# Side-chain changes in a nanobody against a bS18 acetyltransferase

The starting design was a 126-residue nanobody (VHH) directed at [ribosomal protein bS18]-alanine N-acetyltransferase from the Parcubacteria group. All structures and binding outcomes described here were computed, not measured.

Target sequence: MKSKLIIRKFSASDMERIVEIEKASFPQGAYSKTRLKNLSKKHPNDFLIAQLADEIVGYVIAYHKAGKIDFDSLAVDKKYRKLGIGKKLVEFVLNRFRKKGLKKASLEVRSSNKKAIAFFQNLGFKTTKVIKHYYRDGEDAYLMEKI

Starting nanobody: QVQLQESGGGLVQAGGSLTLSCAVSGLTDDVWGNGWFRQAPGKEREFVAAIDNYFGRTYYTDSVKGRFTISRDNAKNTVFLQMNSLKPEDTAVYYCAAADVFIVDEPVPPEDYNYWGQGTQVTVSS

Predicted complex (target, then binder):
Amino acid sequence: MKSKLIIRKFSASDMERIVEIEKASFPQGAYSKTRLKNLSKKHPNDFLIAQLADEIVGYVIAYHKAGKIDFDSLAVDKKYRKLGIGKKLVEFVLNRFRKKGLKKASLEVRSSNKKAIAFFQNLGFKTTKVIKHYYRDGEDAYLMEKI
Amino acid sequence: QVQLQESGGGLVQAGGSLTLSCAVSGLTDDVWGNGWFRQAPGKEREFVAAIDNYFGRTYYTDSVKGRFTISRDNAKNTVFLQMNSLKPEDTAVYYCAAADVFIVDEPVPPEDYNYWGQGTQVTVSS
Repeated sequence: MKSKLIIRKFSASDMERIVEIEKASFPQGAYSKTRLKNLSKKHPNDFLIAQLADEIVGYVIAYHKAGKIDFDSLAVDKKYRKLGIGKKLVEFVLNRFRKKGLKKASLEVRSSNKKAIAFFQNLGFKTTKVIKHYYRDGEDAYLMEKI
Repeated sequence: QVQLQESGGGLVQAGGSLTLSCAVSGLTDDVWGNGWFRQAPGKEREFVAAIDNYFGRTYYTDSVKGRFTISRDNAKNTVFLQMNSLKPEDTAVYYCAAADVFIVDEPVPPEDYNYWGQGTQVTVSS
């Protein structure tokens, strides 16, 4: 049976599942439940859920900041990777903001995260800056941007 | 909240044309797709057409394909239904609807439309 991929806004009942995906996706530096809650309150229209049938399988937090779409967090449950869910989330966000006249996008990614870097490169992002010691453990971030 | 107001209904001869408009107001960032539905007397409400607001994909029920066109003016937050080659069986109250979900590559099912207008009457005389 083929499940349809639904994109919708975050609701409070999603939090437990989102924390689970966040912790599994970012073993170093996962956002706390409190941080995620604050983001959902500050950006209620920009915390988006990917859902297959009754199961939450991914999310993206991306909002307008300083003239750009700031991709703050993006994660897909490991069981559902390679289905293009991350790509669909990014494309939806980019299209949504383009309709509002905003084309530039940016994100930070760990310099060691080769899979994430390749993923965003395939979506037209380019590394434009190295931010030294950006993460608490001292790792550099790549700033990746799309015009 | 999202508010929807239809206009443009009326009496028209069979074979004629009519354009319905739907003004979308309120929390318009919550509107990710729009649809038109209709209900003839004594019948259940049926799907007519849908459009998603970000990719512009359109969907139609078979009985209106080639005759009706849904469109949206994002700057004016207005949804249109252009109805051509009207038939008496198109007589119904037409409702504008909005959804705050997106389904990849498929139309939003009727049960997921969360916002509804009050309807506008379309009467097609023979």

Residues are numbered sequentially along each chain, without an antibody numbering scheme. The nanobody lay across a target strand (Leu5 to Lys9) and helix (Lys88 to Lys100). In CDR3, Phe102 and Val104 formed backbone hydrogen bonds with target Ile7 and Leu5, Ile103 rested against Lys4 and Ile6, and Glu106 made a salt bridge with Lys4. In CDR1, Trp32 contacted target Ile7, Arg8, Lys9, Leu48 and Phe92, while Asp29 and Asp30 paired with Lys100 and Lys9, respectively. CDR2 met the helix through Tyr54 and Phe55.

Each design was compared with the parent sequence, meaning the best obtained up to that point.

## 1. Tyr54→Glu/Phe55→Leu

This CDR2 design ranked worse. Glu54 still lay against target Phe92 and Arg96, but traded the tyrosine's hydrogen bond to Arg96 for backbone-mediated ones with Asn95 and Lys99. Leu55 kept Asn95 and lost Phe92. Reduced hydrophobic cover of the helix may have outweighed these bonds and a new salt bridge from binder Asp105 to target Lys88.

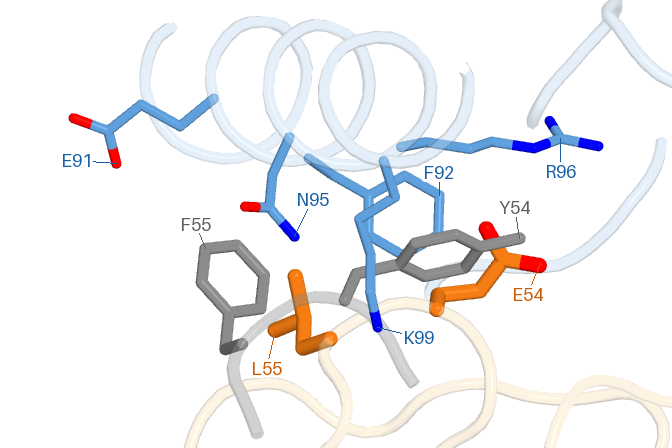
Tyr54→Glu/Phe55→Leu near target Glu91, Phe92, Asn95, Arg96 and Lys99, with old side chains gray, new ones orange and target residues blue. In every panel, a dashed line is a polar contact in that particular model; only those that persist from model to model count as bonds in the text.

## 2. Asp100→Leu

Predicted affinity fell sharply, and the nanobody could not be placed reliably. Asp100 in CDR3 had made no consistent target contact, so lost contacts offered no explanation; it may have supported the loop's shape.

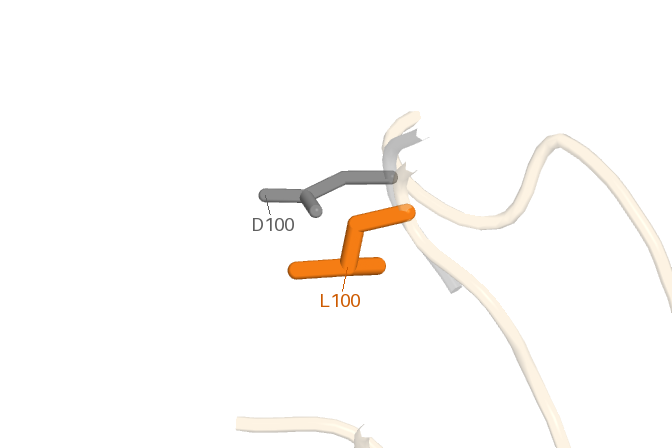
Asp100→Leu, with no target residue near enough to draw.

## 3. Asp29→Lys/Phe102→Met

The pair was predicted to be strongly deleterious, leaving the binding mode uncertain. Lys29 put a positive charge where CDR1 had paired with target Lys100, and Met102 removed the CDR3 ring that had rested on Ile7 and Phe92. Either could have been responsible.

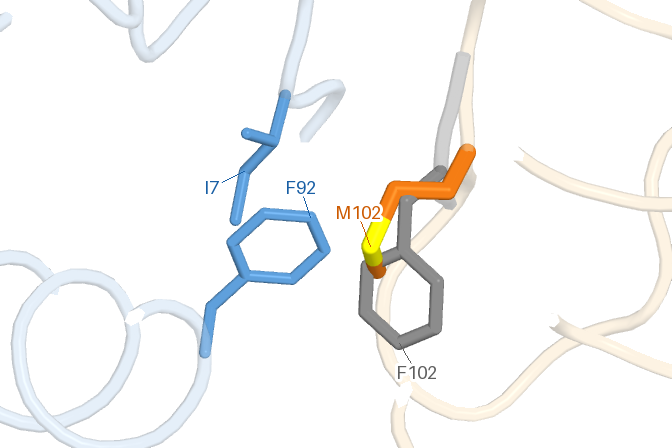
Phe102→Met with target Ile7 and Phe92.

## 4. Phe102→Tyr

The modelled interface improved, and this design became the parent sequence. Tyr102 preserved the backbone hydrogen bond to target Ile7 and the packing against Ile7 and Phe92, while binder Phe55 gained contact with Glu91. The retained ring probably suited this hydrophobic patch, although no contact of the added hydroxyl accounted for the gain.

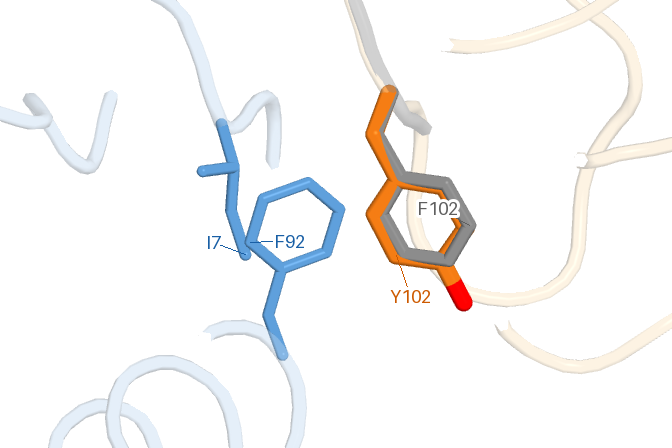
Phe102→Tyr beside target Ile7 and Phe92.

## 5. Asn53→Leu/Tyr54→Ile

This design ranked far better, and both CDR2 changes were carried forward. Leu53, like the asparagine, only grazed target Lys99. Ile54 retained Phe92, Asn95 and Arg96 but gave up the contact with Lys99 that Tyr54 made in the parent sequence. A compact hydrophobic side chain may have fitted the helix better, though neither change was tested alone.

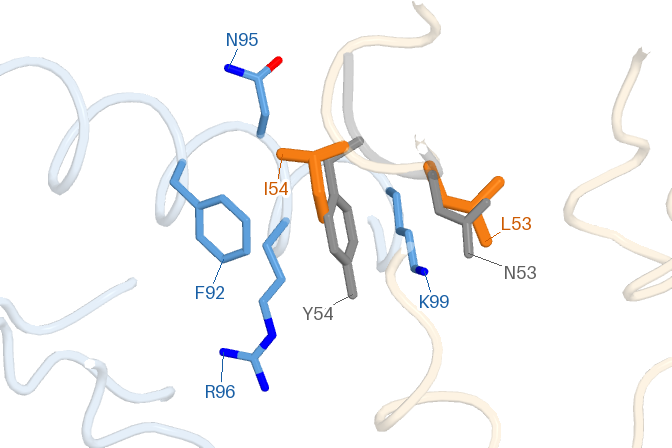
Asn53→Leu/Tyr54→Ile with target Phe92, Asn95, Arg96 and Lys99.

## 6. Glu106→Pro

The modelled interface deteriorated markedly. Pro106 in CDR3 still touched target Lys4 but could not replace the glutamate's salt bridge. Proline also restricts the backbone, which may have strained the loop just beyond its pairing with the target strand.

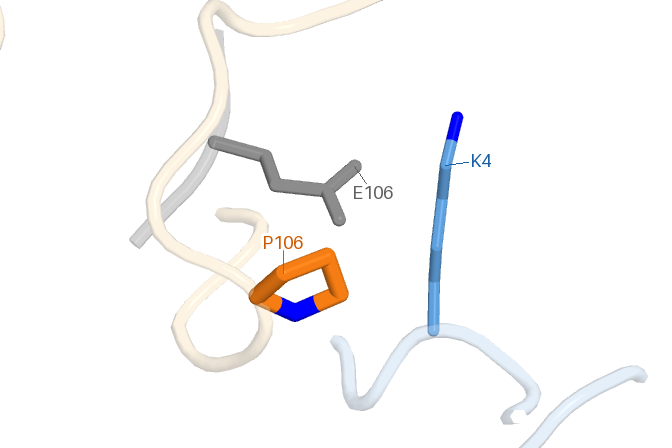
Glu106→Pro near target Lys4, with the old binder superimposed on the new pose.

## 7. Val108→Asp

Predicted affinity dropped substantially. Neither side chain at this CDR3 position contacted the target consistently, yet binder Glu106 lost its packing and salt bridge with target Lys4. Binder Val101 and Val104 gained contacts with Ile6 and Ile7, respectively, suggesting that the new charge had rearranged the loop.

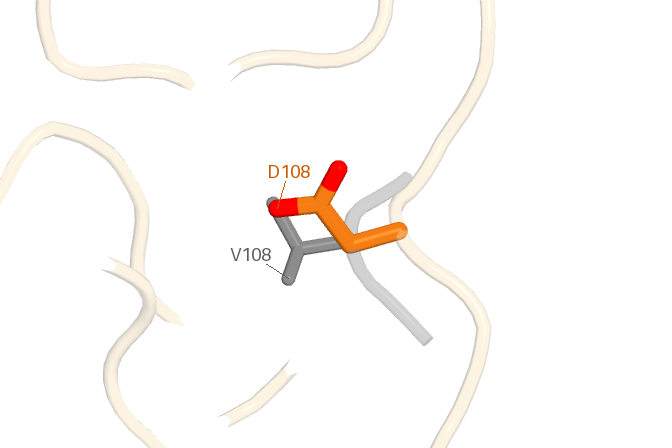
Val108→Asp, with no target residue within drawing range.

## 8. Val101→Thr/Asp105→Gly

These CDR3 changes were predicted to be deleterious. Val101 had brushed target Ile7 and Arg8, and Thr101 did likewise, also reaching Ile6. Gly105 lost the aspartate's marginal contact with Lys88. Such small differences explained little, although added polarity or glycine's flexibility might have unsettled the loop.

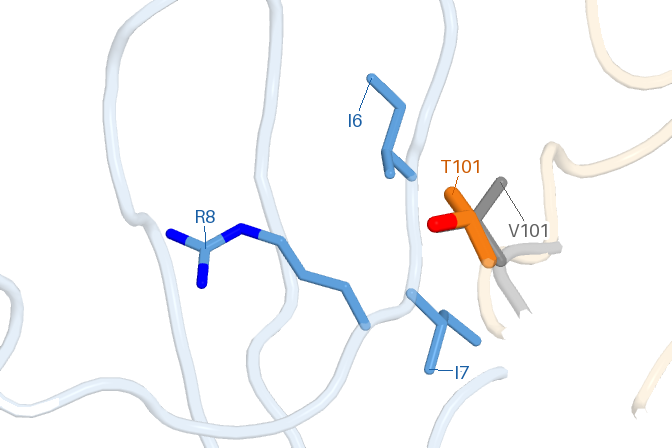
Val101→Thr alongside target Ile6, Ile7 and Arg8.

## 9. Phe55→Trp/Val104→Thr

The design ranked far worse. In CDR2, the bulkier Trp55 kept target Glu91 and Asn95 but lost Phe92. In CDR3, Thr104 retained its backbone hydrogen bond and packing with Leu5 but lost Lys88. Both changes thus reduced contact with the helix, and their contributions could not be separated.

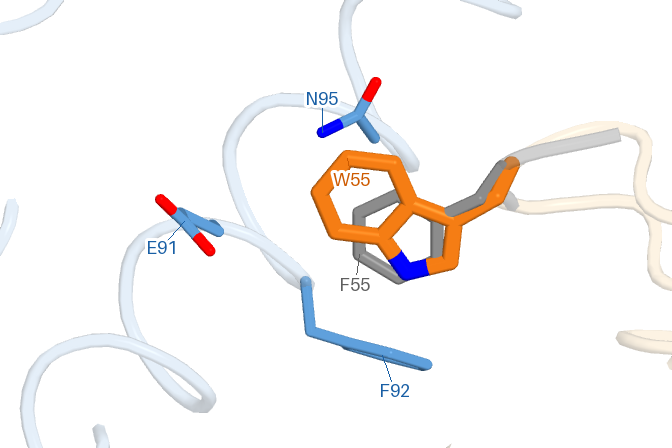
Phe55→Trp with target Glu91, Phe92 and Asn95.

## 10. Pro109→Glu

This change was predicted to be about neutral, and the parent sequence was retained. Pro109 in CDR3 had no persistent target contact, and Glu109 only skimmed target Lys4. That lysine exchanged binder Glu106 for Asp112 as its salt-bridge partner. Binder Trp32 lost Ile7, while Val104 gained it and Val101 gained Arg8. Gains and losses may have balanced.

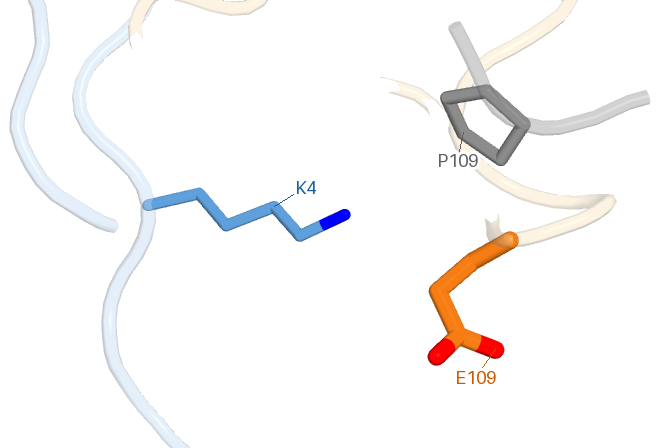
Pro109→Glu near target Lys4.

## 11. Val101→Thr/Glu106→Pro

Predicted affinity fell steeply. Thr101 kept the valine's light contacts with target Ile7 and Arg8, but Pro106 no longer engaged Lys4, and binder Trp32 lost Ile7. Binder Asp112 paired with Lys4, as in design 10, without rescuing the result. Since Pro106 alone had been strongly deleterious, it was the likelier cause, perhaps through its backbone constraint.

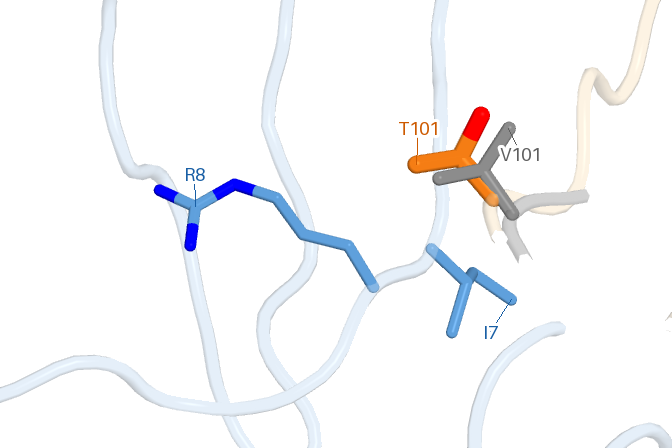
Val101→Thr beside target Ile7 and Arg8.

## 12. Thr28→Phe

The ranking was essentially unchanged, so the parent sequence stood. Neither threonine nor phenylalanine at this CDR1 position made lasting contact with the target, and the ring apparently found no surface to cover.

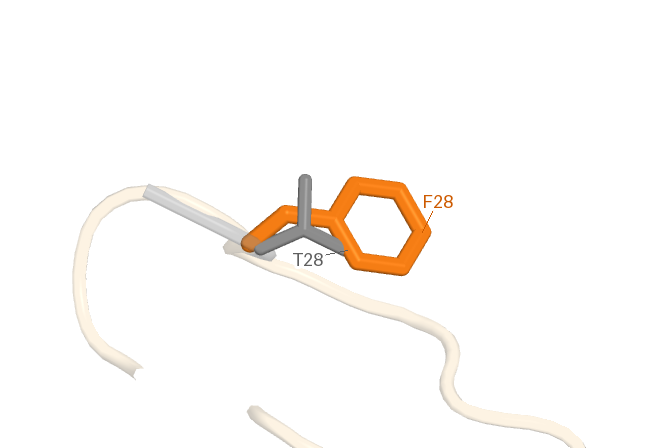
Thr28→Phe, with no target residue close enough to show.

## 13. Asp30→Gln/Val101→Ala

The modelled interface deteriorated. In CDR1, neutral Gln30 replaced the salt bridge to target Lys9 with glancing contacts to Lys9 and Asn45. Ala101 lightly touched Ile6 and Ile7 instead of Ile7 and Arg8. The lost charge pair was a plausible cause, but the smaller CDR3 side chain could also have contributed.

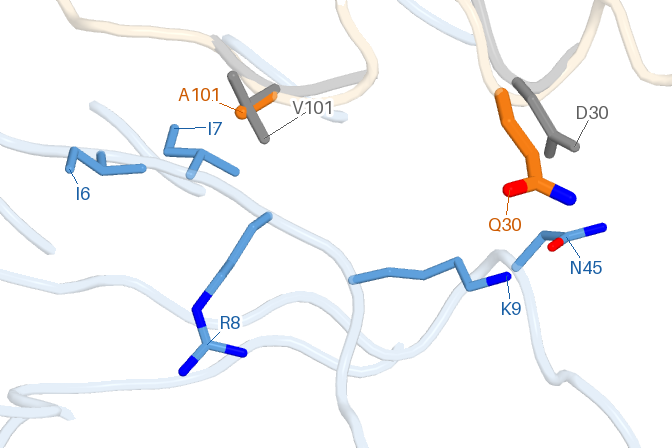
Asp30→Gln/Val101→Ala with target Ile6, Ile7, Arg8, Lys9 and Asn45.

## 14. Tyr102→Ser/Val104→Arg

This CDR3 design ranked far worse, and no dependable binding geometry emerged. Ser102 removed the ring that had covered target Ile7 and Phe92. Arg104 introduced a long, positive side chain where valine had nestled against Leu5 and Lys88. Lost packing and charge repulsion may both have undermined the strand pairing.

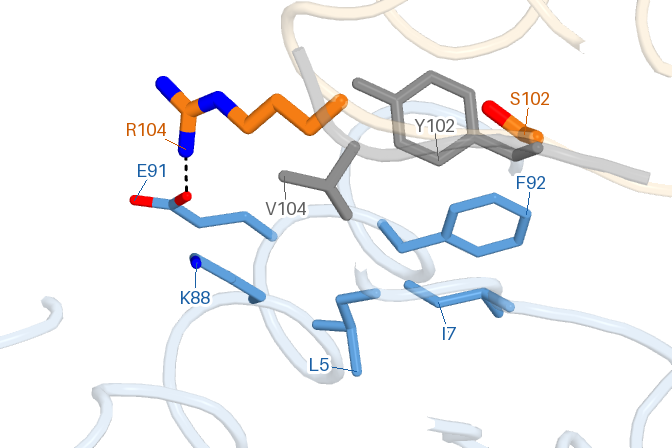
Tyr102→Ser/Val104→Arg with target Leu5, Ile7, Lys88, Glu91 and Phe92.

## 15. Asp30→Asn/Val101→Asp

The combination was predicted to be highly deleterious. Asn30 gave up target Lys9, instead resting against Asn45 and hydrogen-bonding to its backbone, while Asp101 placed a charge against hydrophobic Ile6. Binder Trp32 also lost Lys9, and Glu106 lost its salt bridge to Lys4. New contacts from binder Val104 to Ile7 and Asp105 to Lys88 apparently did not compensate.

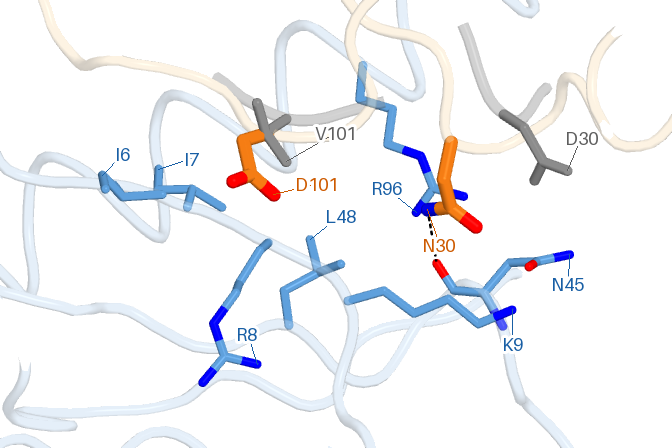
Asp30→Asn/Val101→Asp amid target Ile6, Ile7, Arg8, Lys9, Asn45, Leu48 and Arg96.

## Final design and target preferences

Design 5, carrying Asn53→Leu/Tyr54→Ile/Phe102→Tyr, was the best overall. It ranked far better than the starting design, and its interface was predicted with confidence.

Final nanobody: QVQLQESGGGLVQAGGSLTLSCAVSGLTDDVWGNGWFRQAPGKEREFVAAIDLIFGRTYYTDSVKGRFTISRDNAKNTVFLQMNSLKPEDTAVYYCAAADVYIVDEPVPPEDYNYWGQGTQVTVSS

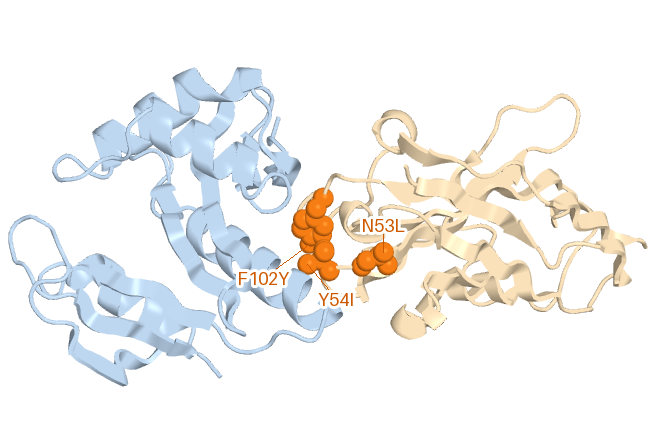
The final complex, with the target pale blue, the binder pale orange and side chains differing from the start as orange spheres.

The predictions favored hydrophobic cover of target Ile7 and Phe92, supplied by binder Trp32 (never varied), Ile54, Phe55 and Tyr102. Tyrosine outranked phenylalanine at 102, and Leu53 with Ile54 outranked the original pair. Tyr102 and the small, nonpolar Val104 held the target strand through backbone hydrogen bonds. Around this core, acidic binder residues matched basic target residues: Asp29 with Arg96 and Lys100, Asp30 with Lys9, and Glu106 with Lys4.

The predictions argued against Pro106, Leu100 and Asp108, even though the last two replaced residues without consistent target contact. Designs that neutralized or reversed the CDR1 charges, removed the ring at 102, or replaced Phe55, Val101 or Val104 also ranked worse, although always with a second change present. For this target, they favored a close-fitting hydrophobic core, an acidic rim and an undisturbed CDR3 backbone.